The starting design is an 85-residue helical minibinder that lays its second and third helices against a largely helical patch of its target, a Bacteroidota protein annotated as a viral A-type inclusion protein. Every structure and binding outcome here comes from computation rather than experiment.

Target sequence: MKYLFFFLAASLLVLTACNNNDSKKDTASAETVLADSLNKQVDDVHIKGMAKMARLSKMQQRTQQLLDSLGKLPAKARQAATPVKEELEGLLKELNYADFAMDKWMTEFYVDHKDTLKDNLSARIEYLRSQQTVAGKVTDAILGSLQKGDSLLQRIR

Starting design: MSEEEELAKKNIKLLKKIKKDLKKELKELEEENKKKPSEKKEKKIRRIKVFIEEIKIIIEYLKENPSNATDQLATFLENYAGYKQ

A model of the two together, with the target as the first chain:
């Protein structure tokens, strides 16, 4: 079934070529279709990552609240809480990195480099493939920090 | 027109109004930042530009399929409401 869908997509591309001789125009049309498809794939990754950001922000707040509470303990209890404090600090650092990475990537891709390399489709295709990888790593950082946070916060009250 | 198509149409109208409001805010903030540059304004400018691009993406998904991007739309609206406060 999966391979049938690939064959149908390839057949559509051949039909749009209209049985023309191999030419620079036909190659440029195929590159345009590929670039648009890759750009949409980057958009899809971004939309999925965006769905996690409200939850990430709430976890940042909760983690900071717990750290503040530990800081208010009497000295002996505060010393005994050092292992949990270190886990919460590590979690907060990972959450903050994921937040920063998403903001940085969105700004670079959608603002600073909007429509980059439009005059060189071959280079733009390579750029868009690389951006899918970068966006995937940003999404992984978001999901990984949230999963770590869920595990840690369940273990401590 | 189905209920899903009518809801998508209403959501697209809402997103277009938010985009128009954001573009107006962006223009005003860019003029202010020209006169008195600051890192706070520059970060806000970049945030507004990202909101505008997110709206464009969600509108495209709704146009392709009226039931598309429902979770992403809800997340955007939550983030935008928080930004307005």
């Amino acid at each position: 079934m999966k391979y049938l869908f690939f064959f149908l997509a390839a057949s559509l591309l051949v039909l749009t070529a209209c049985n023309n001789n191999d030419s620079k125009k036909d190659t440029a049309s195929a590159e345009t279709v590929l670039a648009d498809s890759l750009n949409k794939q980057v958009d899809d990754v971004h939309i999925k990552g965006m769905a996690k950001m409200a939850r990430l922000s709430k976890m940042q707040q909760r983690t900071q609240q717990l750290l503040d509470s530990l800081g208010k303990l009497p000295a002996k209890a505060r010393q005994a809480a050092t292992p949990v404090k270190e886990e919460l600090e590590g979690l907060l650092k990972e959450l903050n990195y994921a937040d920063f990475a998403m903001d940085k990537w969105m700004t670079e891709f959608y603002v600073d480099h909007k429509d980059t390399l439009k005059d060189n489709l071959s280079a733009r295709i390579e750029y868009l493939r690389s951006q899918q990888t970068v966006a995937g790593k940003v999404t992984d950082a978001i999901l990984g920090s949230l999963q770590k946070g869920d595990s840690l916060l369940q273990r401590i009250r | 027109m189905s209920e899903e198509e009518e809801l998508a149409k209403k959501n697209i109208k809402l997103l277009k109004k938010i985009k128009k409001d954001l573009k107006k805010e962006l223009k005003e903030l860019e003029e202010e930042n020209k006169k008195k540059p600051s890192e706070k304004k520059e970060k806000k400018i970049r945030r507004i530009k990202v909101f505008i691009e997110e709206i464009k993406i969600i509108i495209e998904y709704l146009k392709e399929n009226p039931s598309n991007a429902t979770d992403q739309l809800a997340t955007f609206l939550e983030n935008y409401a928080g930004y307005k406060q």

Along binder helix 2, R46, K49 and V50 rest against target T107, V111 and M106, respectively. Binder E53 meets target Y110 and K114, while binder E54, I57 and Y61 cover a stretch that includes target H46, I47 and M50. Binder E64 forms a salt bridge with target K40. From helix 3, Q72 and T75 touch target I47 and A51.

Each variant carries one or more replacements in the binder and is compared with the parent, the best design up to that point.

What does A74K do to the interaction with the target?

Prediction: Nothing notable; the interaction holds. Neither alanine nor lysine at this helix 3 position makes a lasting target contact, which probably explains the tolerance. Binder Q72 picks up target M50, but the starting design remains the parent.

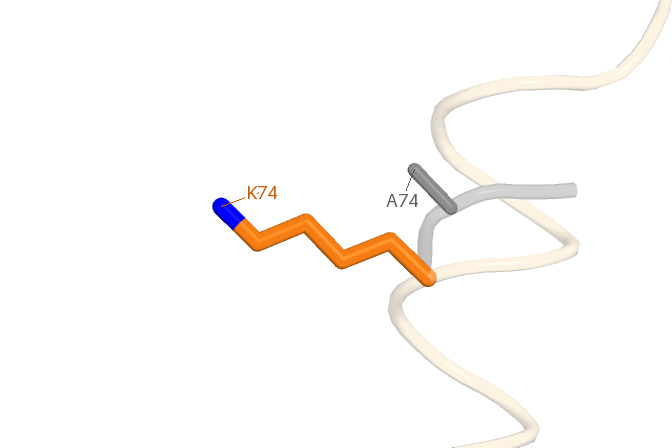
Binder replacement A74K, with no target residue near enough to draw; close-ups show the old side chain in gray, the new in orange and target residues in blue. Dashes in these pictures mark polar contacts in a single prediction; the text follows the consensus of the predictions, so the two can differ.

Does E53D cost us anything in binding?

Prediction: Yes, a great deal. Binder E53 lies against target Y110 and forms a salt bridge with target K114. Aspartate keeps the charge but is one carbon shorter, and the variant cannot be placed reliably on the target. Reach therefore seems to matter as well as charge.

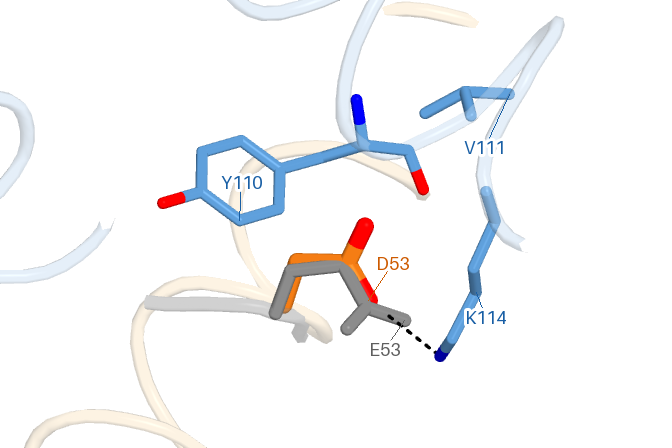
Binder E53D beside target Y110, V111 and K114.

Would K56E hurt the binder's grip?

Prediction: Yes, it would weaken binding. Binder K56, on helix 2, sits near the similarly positive target K114, so reversing its charge looks attractive on paper. Yet the modelled complex becomes uncertain, and the known contacts do not explain why. We keep the lysine.

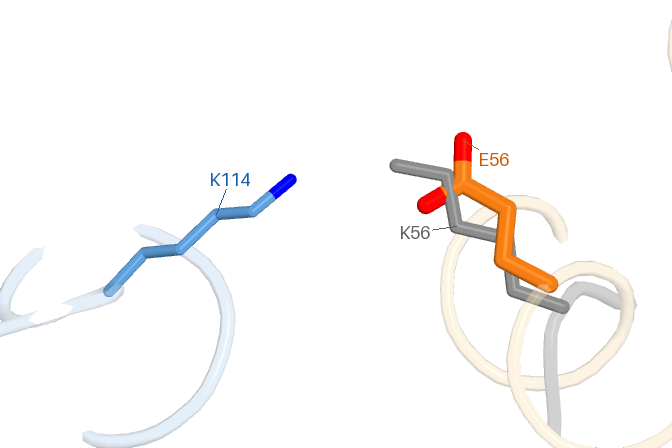
Binder K56E beside target K114.

Would E53Q+E54F make this binder worse or better?

Prediction: Worse. Glutamine removes the charge that pairs with target K114, while phenylalanine puts a bulky ring where binder E54 meets target H46 and M50. No dependable arrangement emerges, and either replacement could be responsible.

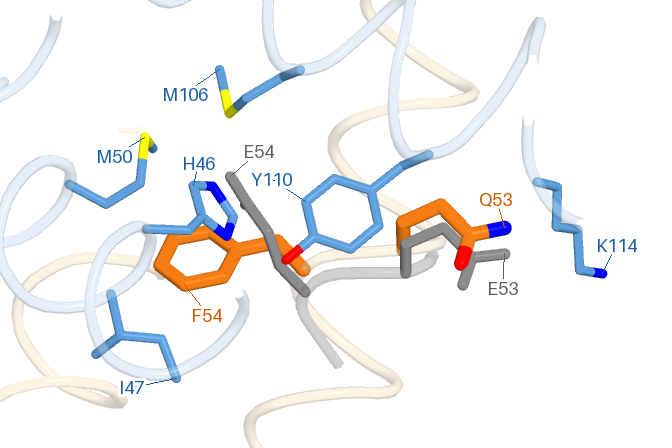
Binder E53Q+E54F among target H46, I47, M50, M106, Y110 and K114.

How does V50L+G82R affect complex formation?

Prediction: Complex formation is favoured. Binder V50 touches target M106, and the longer leucine also reaches target V111, plausibly covering more hydrophobic surface. Binder Q72 gains a hydrogen bond to the backbone of target I47. Position 82 has no stable contact before or after, although arginine generally suits a helix better than glycine. The credit cannot be divided, and both replacements enter the new parent.

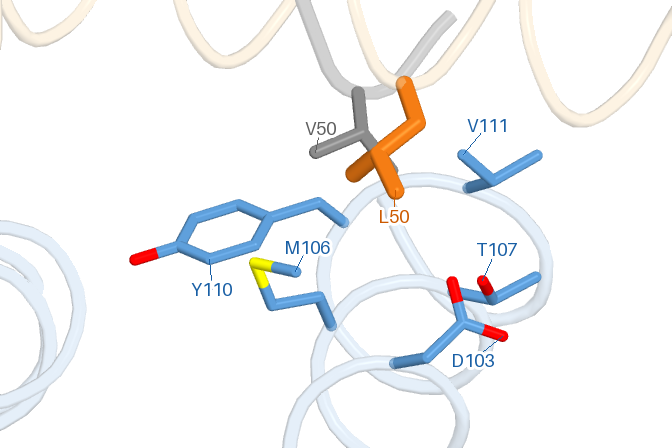
Binder V50L among target D103, M106, T107, Y110 and V111.

Is binding enhanced by L50Y+I57V?

Prediction: No, it is greatly diminished. In the parent, binder L50 nestles against target M106 and V111, and binder I57 against target D43 and Y110. The variant enlarges the first, trims the second and has no trustworthy placement. Tyrosine may be too large for its site, but this pair alone cannot establish that.

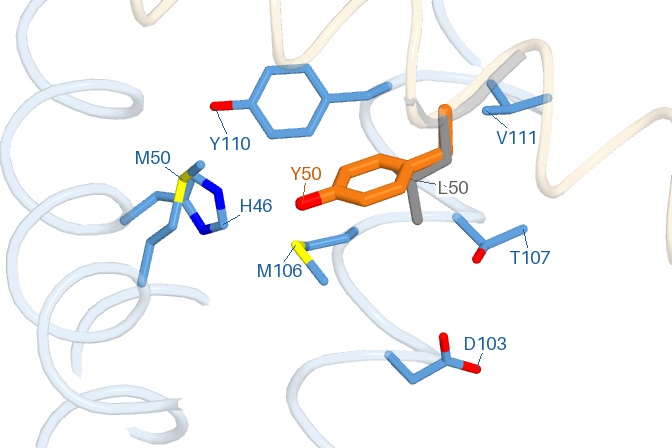
Binder L50Y, laid onto the earlier design's pose, among target H46, M50, D103, M106, T107, Y110 and V111.

What does R46N do to the interaction?

Prediction: It loosens it. In this parent, binder R46 leans on target T107 and forms a salt bridge with target D112. Short, neutral asparagine does neither and only grazes target V111. Contacts shift elsewhere, with some gains, but these apparently cannot make up for the arginine.

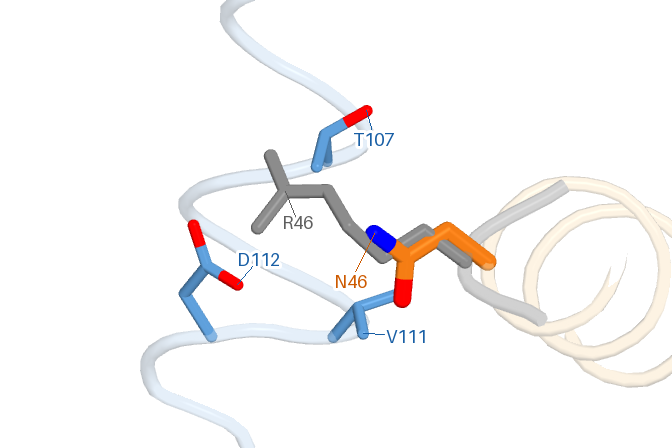
Binder R46N beside target T107, V111 and D112.

Is there a cost in binding for Y61H+T75S?

Prediction: Yes, some binding is lost. Binder Y61 hydrogen-bonds to target K40 and D44 and lies against target I47. The smaller histidine keeps D44 and I47 but loses K40 and a bond to the D44 backbone. At binder position 75, serine trades threonine's contact with target M53 for backbone hydrogen bonds to target M50 and A54. Binder L50 also slips off target V111. The lost packing may matter, but neither replacement is isolated.

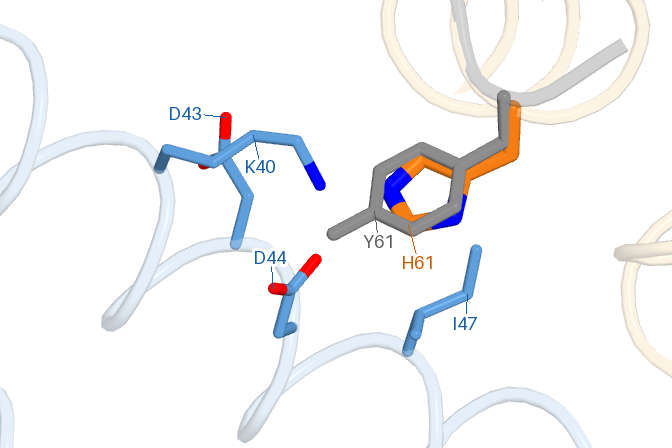
Binder Y61H beside target K40, D43, D44 and I47.

Would E53K+E60Q hurt the grip on the target?

Prediction: Yes, it would weaken binding severely. E60Q removes a negative charge near target D43, but E53K puts a positive charge where the salt bridge to target K114 was. The complex can no longer be modelled with confidence. Repulsion at position 53 is a reasonable suspect, since shortening that glutamate also fares badly, though E60Q is untested alone.

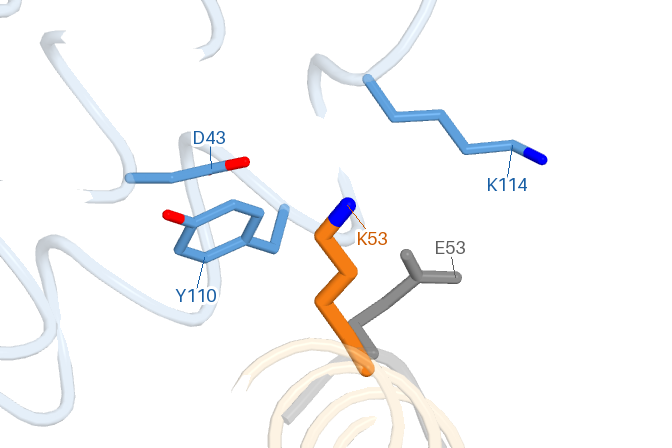
Binder E53K with target D43, Y110 and K114.

Hypothetically, would T75I+E78I make binding worse or better?

Prediction: Much worse. On helix 3, binder T75 touches target M53, and E78 just brushes target A54. The isoleucines make this face greasier and remove a hydroxyl and a charge, and no convincing complex results. Crowding or the loss of polar groups could be the cause; we cannot tell at which position.

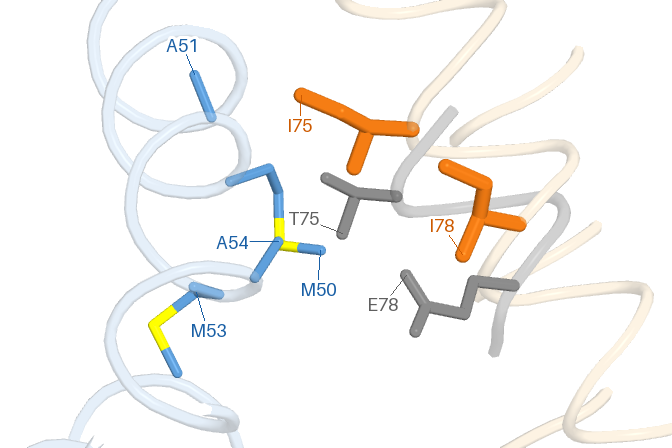
Binder T75I+E78I beside target M50, A51, M53 and A54.

What is the effect of N79M on complex formation?

Prediction: Complex formation is strongly favoured. Binder N79, on helix 3, has no lasting contact, whereas methionine reaches target M50. A flexible, nonpolar side chain probably suits that nonpolar partner. Nearby, binder E54 leaves target M50 and hydrogen-bonds to target H46, binder T75 bonds to the target M50 backbone, and binder E60 no longer sits close to the like-charged target D43. This variant becomes the parent.

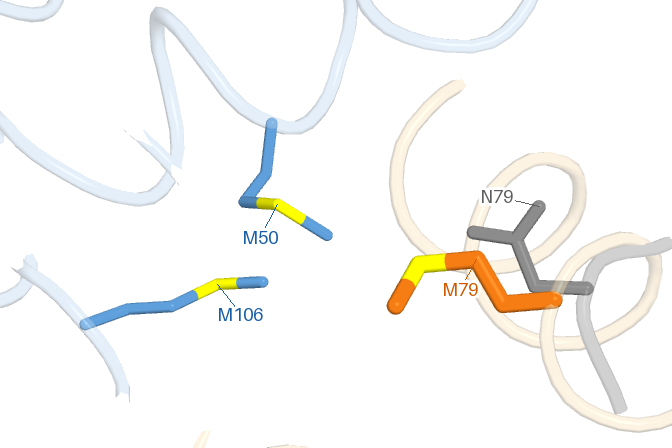
Binder N79M beside target M50 and M106.

Does R46E enhance binding to the target?

Prediction: No, binding is sharply diminished. The salt bridge with target D112 gives way to neighbouring negative charges, and the contact with target T107 disappears. Binder E54, D71 and T75 lose contacts too. Together with R46N, this suggests that the site prefers a long, positive side chain.

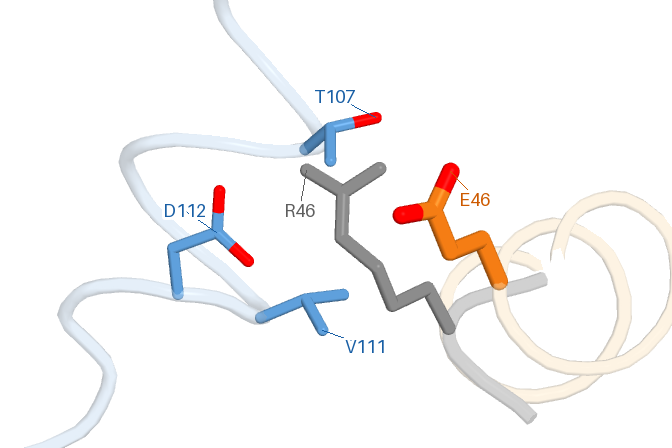
Binder R46E beside target T107, V111 and D112.

What does R46E+T75R do to the interaction?

Prediction: It loosens it greatly. The charge reversal again removes the partner of target D112, and a long arginine replaces the threonine tucked against target M50 and its backbone. The binder's position becomes uncertain. Since R46E alone is already very damaging, we learn only that T75R does not rescue it.

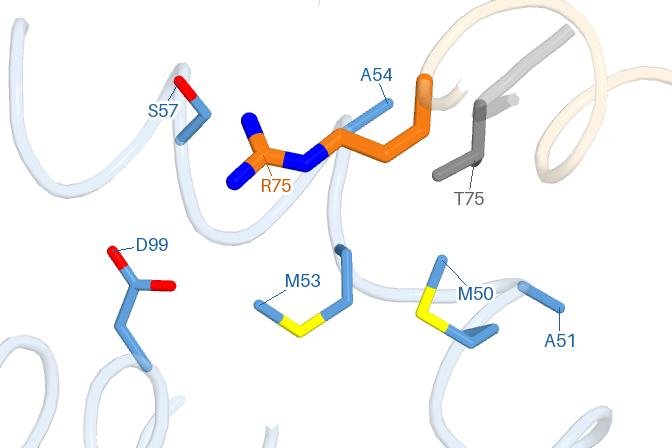
Binder T75R among target M50, A51, M53, A54, S57 and D99.

Does I57Y cost us any binding?

Prediction: Yes, a large amount. Binder I57 fits against target D43 and Y110 in the middle of the interface. With tyrosine there, no reliable complex is found, possibly because the ring needs more room than the site offers.

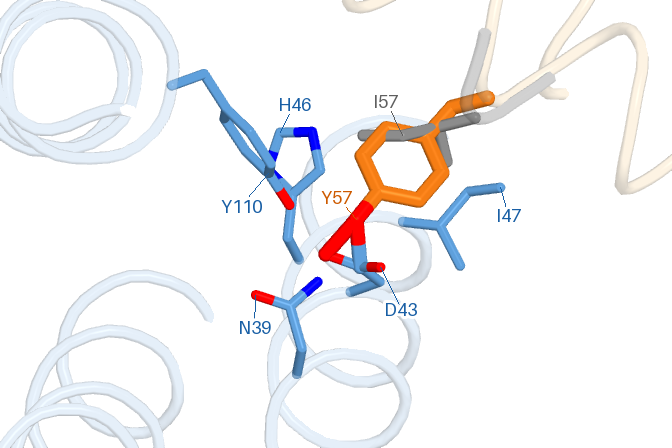
Binder I57Y among target N39, D43, H46, I47 and Y110.

Would I57V+Q72L hurt the binder's grip?

Prediction: No, it would improve it. Valine keeps target D43 and Y110 and adds target I47. At binder position 72, leucine keeps glutamine's contacts with target I47 and A51 and adds target M50, matching nonpolar surface with a nonpolar side chain. Binder D71 loses its contact with target A51. The gain belongs to the pair, which is carried into the new parent. Valine's acceptability here also points to L50Y as the likelier problem in L50Y+I57V.

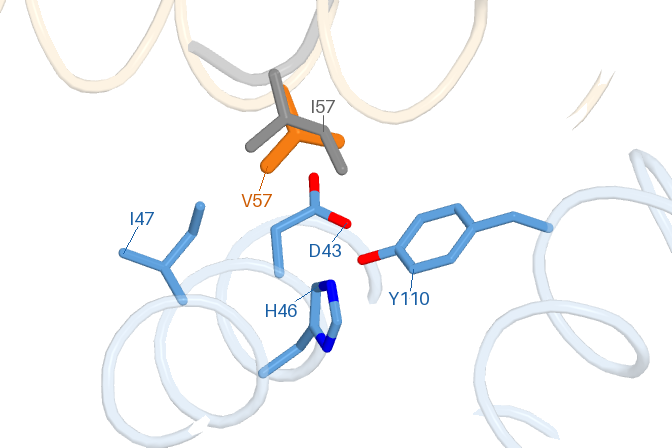
Binder I57V among target D43, H46, I47 and Y110.

Would E64K+T75S make this binder worse or better?

Prediction: Neither. Lysine at binder position 64 gives up the salt bridge with target K40. Serine at 75 stays against target M50 and M53 and hydrogen-bonds to the backbone of target M50, A51, M53 and A54. Binder E78 gains a hydrogen bond to target S57, and binder R82 a salt bridge with target D99. Gains and losses may cancel, or neither replacement may matter much. The parent is retained.

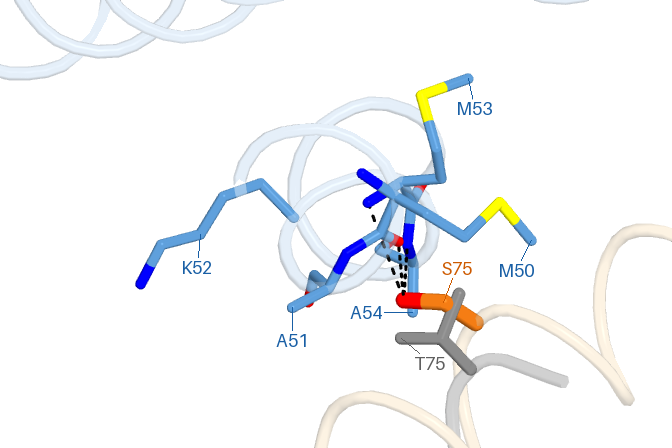
Binder T75S among target M50, A51, K52, M53 and A54.

The best design overall carries V50L+I57V+Q72L+N79M+G82R. Its interface is modelled with confidence, and it is predicted to bind far better than the starting design.

Final design: MSEEEELAKKNIKLLKKIKKDLKKELKELEEENKKKPSEKKEKKIRRIKLFIEEIKVIIEYLKENPSNATDLLATFLEMYARYKQ

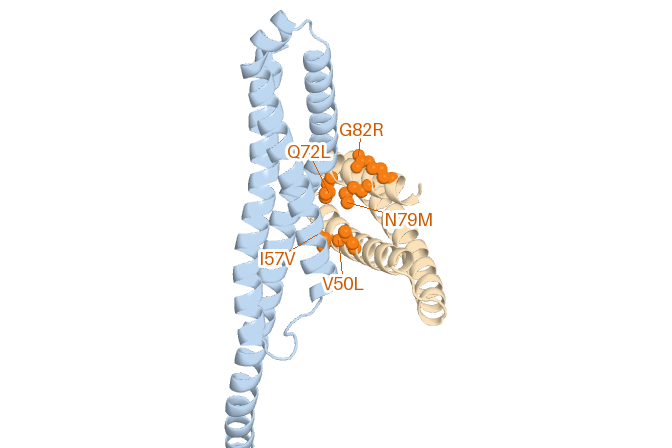
The final complex, with the target in pale blue, the binder in pale orange and side chains that differ from the start as orange spheres.

For this target, the predictions favour nonpolar, non-aromatic side chains over the hydrophobic patch. The clearest case is methionine at binder position 79, against target M50. Leucine at binder 50 covers target M106 and V111, leucine at 72 covers target I47, M50 and A51, and valine at 57 fits against target D43, I47 and Y110, though each of these arrives with a second replacement. Binder 75 accommodates a small hydroxyl-bearing residue beside the target backbone, and tyrosine remains the safer choice at binder 61.

Around that patch, the predictions favour long, complementary charges: binder R46 for target D112 and binder E53 for target K114. They also favour keeping binder K56, despite its like-charged neighbour. Avoid shortening or reversing the charged side chains at binder 46 and 53, avoid tyrosine at 57 and probably at 50, and treat added bulk at 54 or 75 with caution.